Scientist: The surface this nanobody covers is a mostly helical face of Pcc1, a transcription factor from Galdieria.

Target: MESESSTWPCYEEHWVPFASPDLALVALKSIQADPELRPNQVKRILSVQDNSLHVQLYAKDERALRMALQSLQQMIYVVQTAITWFSTDYWKTAA

Starting nanobody: QVQLQESGGGLEQPGGSLRLSCATSGVIGYILAMGWYRQAPGKQRELVATFLLPVLELYADFVEGRFTISRDNAKNTVYLQMNGLRPEDTAVYYCHAPILSRATGEPSHYWGQGTQVTVSS

The predicted pose of the binder on its target:
Amino acid sequence: MESESSTWPCYEEHWVPFASPDLALVALKSIQADPELRPNQVKRILSVQDNSLHVQLYAKDERALRMALQSLQQMIYVVQTAITWFSTDYWKTAA
Amino acid sequence: QVQLQESGGGLEQPGGSLRLSCATSGVIGYILAMGWYRQAPGKQRELVATFLLPVLELYADFVEGRFTISRDNAKNTVYLQMNGLRPEDTAVYYCHAPILSRATGEPSHYWGQGTQVTVSS
Repeated sequence: MESESSTWPCYEEHWVPFASPDLALVALKSIQADPELRPNQVKRILSVQDNSLHVQLYAKDERALRMALQSLQQMIYVVQTAITWFSTDYWKTAA
Repeated sequence: QVQLQESGGGLEQPGGSLRLSCATSGVIGYILAMGWYRQAPGKQRELVATFLLPVLELYADFVEGRFTISRDNAKNTVYLQMNGLRPEDTAVYYCHAPILSRATGEPSHYWGQGTQVTVSS
């Protein structure tokens, strides 16, 4: 896939499935609460489609793209881990 | 050396209000949730309210819209605003945070010491 513009020549797109649209929305809002640290080097567009978080990453160069992807993957892992913990009844009784 | 410290408990009349605070320090890792449990004498600890991640507020059914959880990230503090207090809300309230460690990849559960809330008739 070609880069969209001359400003953002590097591009990646990812779809991350969740058990429901509500959970995908939690993921979206959680990641959006952590603003992009390098907005002149990376543009991050997140949306929910069906049960999936749709991720579009545009970057100035491949290094910026890779770093942004690694950071995003860590945030997705954190969200998935929290959802797994919530899905069990563990949090309902802590004694 | 994660520390959770509650404050704001006390004695209140039915229908009254209290605001609990939980300050955190020493966190290394990712906070998966942060919120409040309570334990009345002779009963198991039960969830009251929690943030799941930074955006999802979850409340136990018995809260019935009377309590509101909020946070101040600059102070690393989570609050529980308790309105419409009832005698059955009498309990020790504990701050709770499962925190995911990079080193292990498994969450560890941290608890505060508790703050007493008493609602008299």

Numbering runs sequentially along each chain, without an antibody scheme. How should I read the results?

Colleague: Structures and binding effects alike are computed rather than measured, and may be mistaken. Every swap is in the binder, and each candidate is built on and compared with the best design so far, the incumbent.

Scientist: What does L32→F/L56→A/G105→P do?

Colleague: It is predicted to bind more weakly. In the incumbent, L32 in CDR1 rests on target A82, L56 in CDR2 grazes target V26, and the backbone of G105 in CDR3 hydrogen-bonds to target Y77. The candidate cannot be placed reliably, so its contacts are unknown.

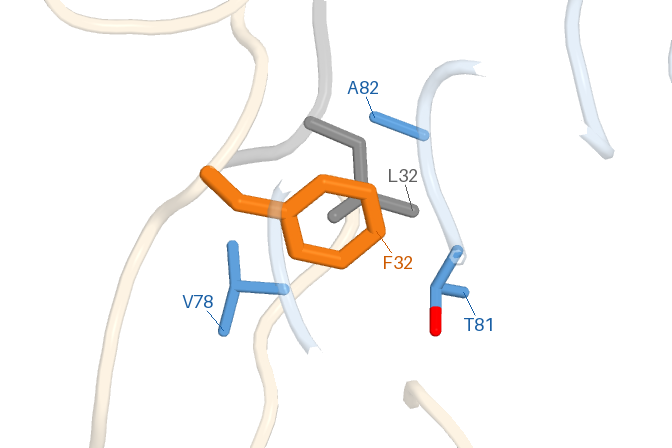
L32→F near target V78, T81 and A82, with the old side chain gray, the new one orange and target residues blue. Each close-up shows one of several predicted models, with close polar atoms joined by dashes; the description keeps to bonds found in a majority of the models.

Scientist: And L32→P/L56→I/L58→G?

Colleague: A predicted loss, with no dependable binding geometry. Proline constrains the backbone where L32 meets target A82, and glycine removes the CDR2 side chain lying against target F86. Either could matter.

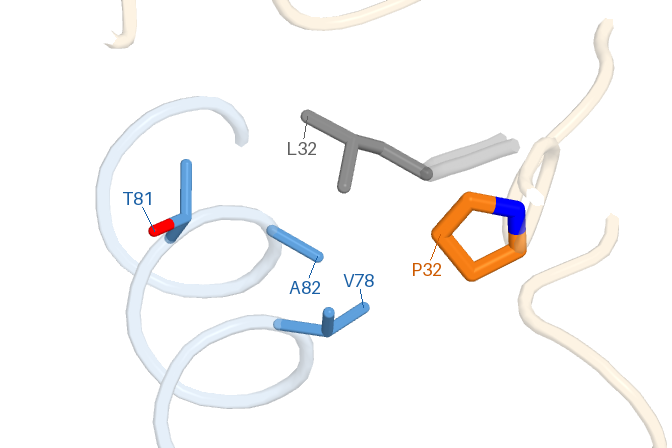
L32→P, overlaid on the earlier design's pose, near target V78, T81 and A82.

Scientist: How about L58→T/P98→S/L100→N?

Colleague: It is inferior by the score, and its placement is uncertain. Besides L58 on target F86, the incumbent has CDR3's P98 on target W85 and L100 on target Y77 and T81. Three small polar replacements may cover this aromatic surface poorly.

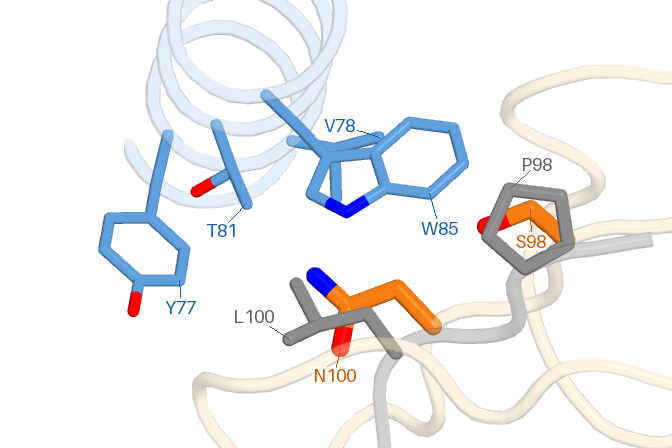
P98→S/L100→N beside target Y77, V78, T81 and W85.

Scientist: What about L56→D alone?

Colleague: Weaker binding is predicted, without a trustworthy pose. Although L56 only brushes target V26, a carboxylate may be costly beside that nonpolar side chain, where it could lose water without finding a partner.

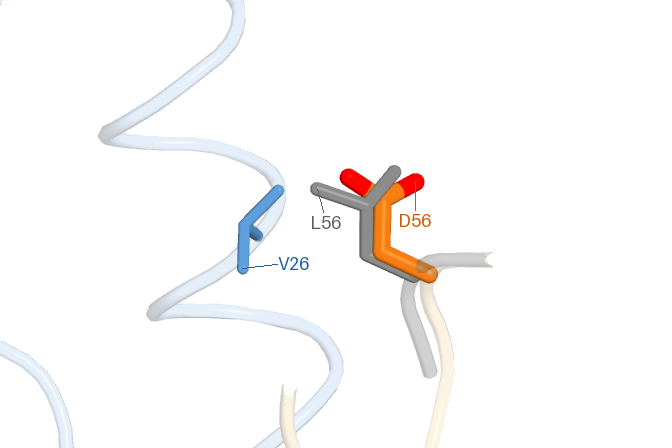
L56→D beside target V26.

Scientist: And L52→G/L58→G?

Colleague: That is a predicted loss, and no clear pose emerges. L52 in CDR2 nestles against target A82, W85 and F86, and L58 shares that F86. Two glycines probably strip away hydrophobic packing and loosen the loop.

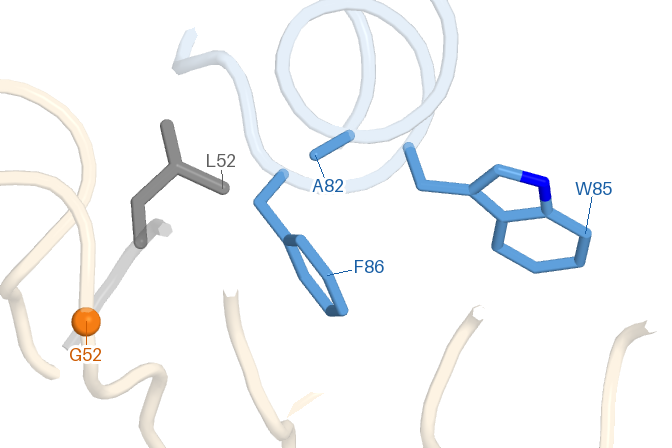
L52→G near target A82, W85 and F86.

Scientist: How does A33→Y/L52→I/H109→Y fare?

Colleague: By the score, it is inferior. A33 in CDR1, L52 and H109 in CDR3 all touch target W85. Larger rings and altered branching might disturb that fit, but the new arrangement is too uncertain to tell.

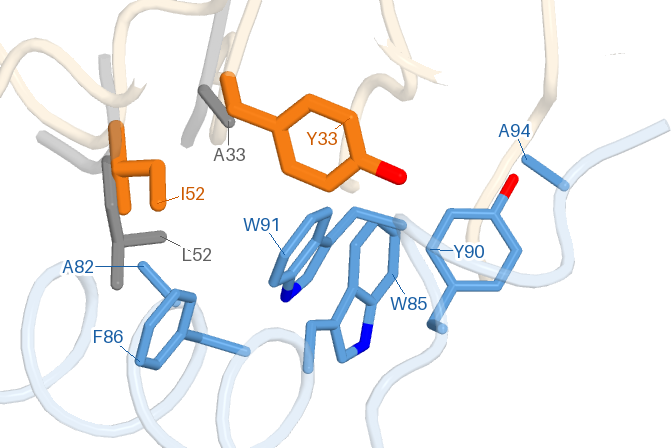
A33→Y/L52→I near target A82, W85, F86, Y90 and W91.

Scientist: And L52→V/L53→Q/H96→K?

Colleague: It is expected to bind more weakly, with its placement unresolved. The swaps shorten L52, put a polar amide where L53 meets target V79 and A82, and add charge where CDR3's H96 meets target W85. Their effects cannot be separated.

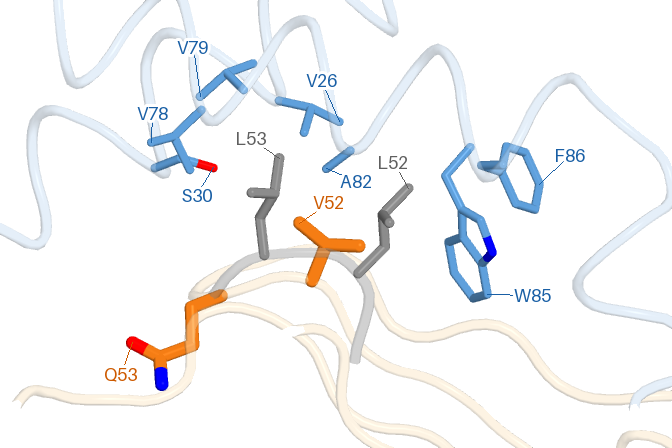
L52→V/L53→Q, overlaid on the earlier design's pose, near target V79, A82, W85 and F86.

Scientist: What does G105→L do?

Colleague: It is predicted to bind more tightly and becomes the incumbent. L105 keeps the backbone hydrogen bond to target Y77 and adds a side chain against that tyrosine, which glycine cannot offer. This packing likely explains the gain, even though binder L100 loses contact with target T81.

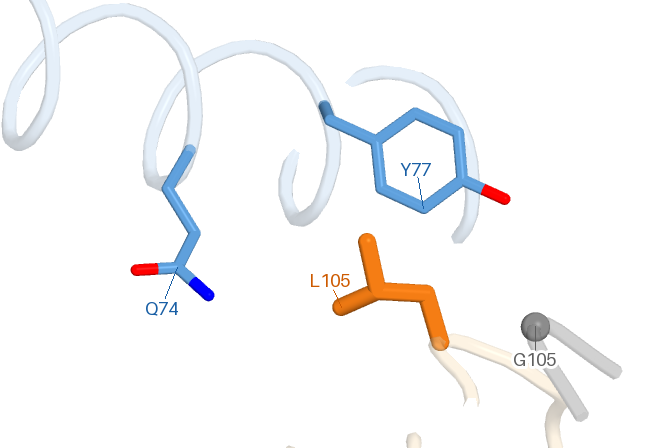
G105→L beside target Q74 and Y77.

Scientist: From there, A33→T/L53→Y/L58→V?

Colleague: A large predicted loss, leaving no credible pose. A33 touches target W85, L53 target V79 and A82, and L58 now target F86 and W91. Tyrosine may be too bulky and valine too short, though no swap is isolated.

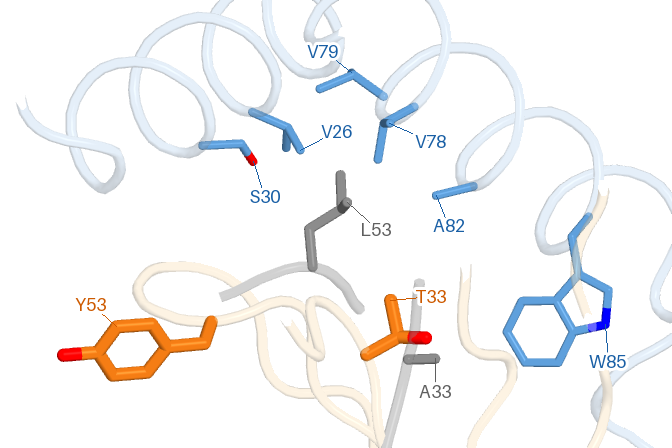
A33→T/L53→Y, overlaid on the earlier design's pose, near target V79, A82 and W85.

Scientist: And Y30→W/A33→V/R102→E?

Colleague: It is far inferior by the score. Y30 in CDR1 hydrogen-bonds to target Q74 and leans on both it and target V78. A33 meets target W85, while R102 in CDR3 has no lasting contact. Without a reliable model of the new complex, the cause stays open.

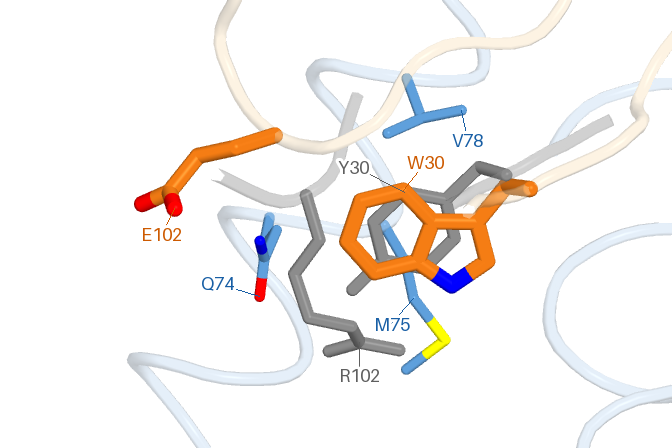
Y30→W/R102→E with target Q74, M75 and V78.

Scientist: What about A33→L alone?

Colleague: It is predicted to bind more weakly, and its pose is doubtful. Leucine adds bulk where alanine meets target W85, which apparently does not suit the loop as it stands in this incumbent.

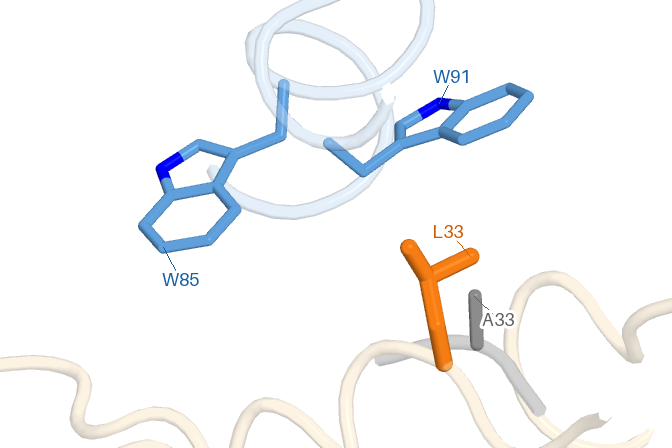
A33→L near target W85 and W91.

Scientist: How does P98→L/L100→M/P107→V fare?

Colleague: A predicted gain, so all three CDR3 swaps carry forward. L98 keeps proline's contact with target W85. M100 covers target Y77 and V78, as the leucine does in the incumbent, and also reaches target T81, which V107 grazes where P107 had no steady partner. Flexible methionine may follow the helix better, but the credit belongs to the set. Binder L105 loses its hydrogen bond to target Y77, so that bond seems dispensable.

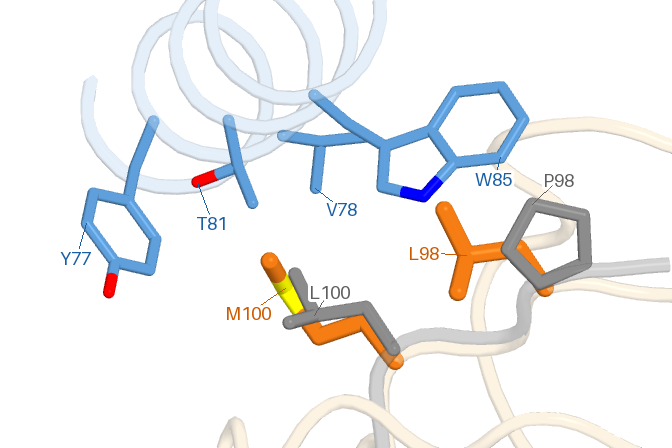
P98→L/L100→M beside target Y77, V78, T81 and W85.

Scientist: And L56→K/L58→K/M100→L?

Colleague: It is predicted to bind far more weakly, with no settled pose. Lysines replace the leucines on target V26 and F86, and the methionine spanning target Y77, V78 and T81 is gone. Charge at binder position 56 is one suspect, given the aspartate result.

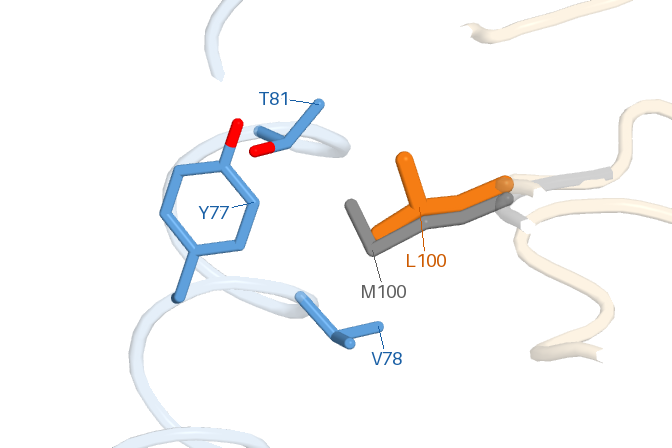
M100→L beside target Y77, V78 and T81.

Scientist: What does Y30→W/A33→L do?

Colleague: It is superior by the score and takes over as incumbent. W30 gives up tyrosine's hydrogen bond but still lies against target Q74 and V78. A33 has no steady contact by this stage, whereas L33 reaches target W91, and framework W111 picks up target A95. Since A33→L alone was a predicted loss, its value seems to depend on W30, the revised CDR3, or both.

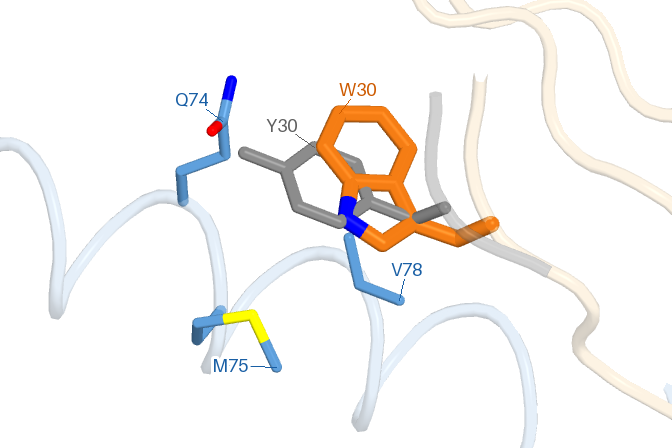
Y30→W beside target Q74, M75 and V78.

Scientist: And L58→K alone?

Colleague: A predicted loss. K58 keeps leucine's contact with target F86, hydrogen-bonds to its backbone and reaches target W91, while binder L33 and L52 also gain contacts. However, binder L53 leaves target V79 and A82, and binder W111 leaves target A95. Those departures may outweigh the additions.

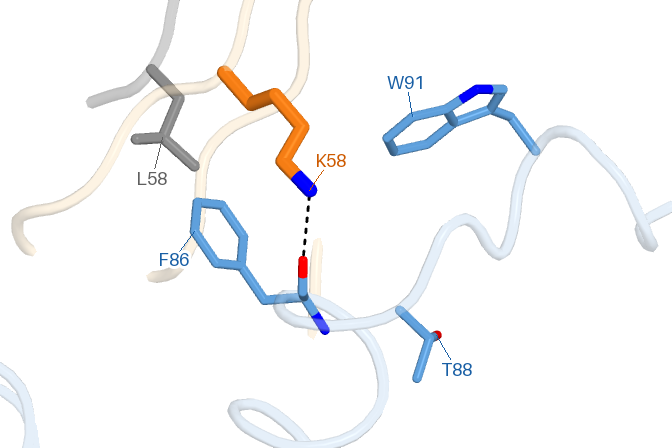
L58→K near target F86, T88 and W91.

Scientist: How about P54→G/E57→A/S101→G?

Colleague: Tighter binding is predicted, and the swaps are kept. P54's contact with target S30 disappears, and none of the new residues steadily touches the target. Elsewhere, binder L33 gains target F86 and binder L52 gains target V26 and I83, though binder W111 loses target A95. The benefit may be indirect, with CDR2 and CDR3 freer to settle.

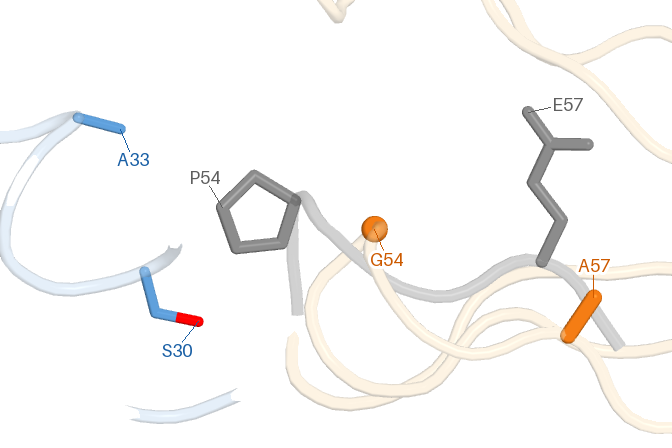
P54→G/E57→A with the target's S30 and A33.

Scientist: And V55→I/L58→K/A103→R?

Colleague: It is superior by the score and becomes the incumbent. I55 in CDR2 touches target V26 and K29, as valine did, and position 103 in CDR3 still has no steady contact. K58 keeps leucine's packing on target F86 and W91 and adds the hydrogen bond to the F86 backbone, while binder T50 also gains target F86. This time binder L53 keeps its contacts, which may be why lysine is tolerated, but no single swap can claim the gain.

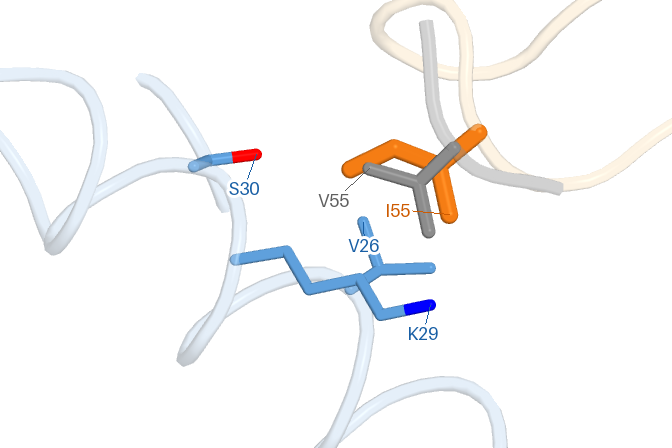
V55→I beside target V26, K29 and S30.

Scientist: Which design is best overall?

Colleague: That one, which is predicted to bind far more tightly than the start and has a confidently modelled interface. It carries Y30→W/A33→L/P54→G/V55→I/E57→A/L58→K/P98→L/L100→M/S101→G/A103→R/G105→L/P107→V.

Final nanobody: QVQLQESGGGLEQPGGSLRLSCATSGVIGWILLMGWYRQAPGKQRELVATFLLGILAKYADFVEGRFTISRDNAKNTVYLQMNGLRPEDTAVYYCHALIMGRRTLEVSHYWGQGTQVTVSS

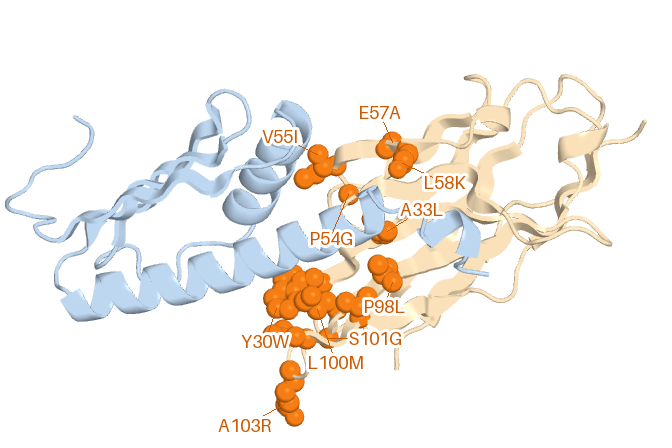
The final complex, with the target pale blue, the binder pale orange and side chains that differ from the start as orange spheres.

Scientist: So what does this target want from a binder?

Colleague: The predictions favor broad hydrophobic coverage of its helices. In CDR1, that means an aromatic at 30 against target Q74, M75 and V78, leucine at 32 on target A82 and, in this setting, leucine at 33 among target W85, F86 and Y90. In CDR2, leucines at 52, 53 and 56 and isoleucine at 55 together cover target V26, K29, V79, A82, I83 and F86. In CDR3, methionine at 100 spans target Y77, V78 and T81, with nonpolar residues at 98 and 107 on target W85.

Framework Y37 and L47 rest on target W91, and hydrogen bonds join binder Y37 to target Y90 and binder K58 to the backbone of target F86.

The predictions disfavor charge at binder position 56 and combinations that replace the leucines at 32, 52 or 53, although those three are never changed alone. They also caution against judging a swap out of context: A33→L and L58→K are each a predicted loss alone, yet both belong to the best design.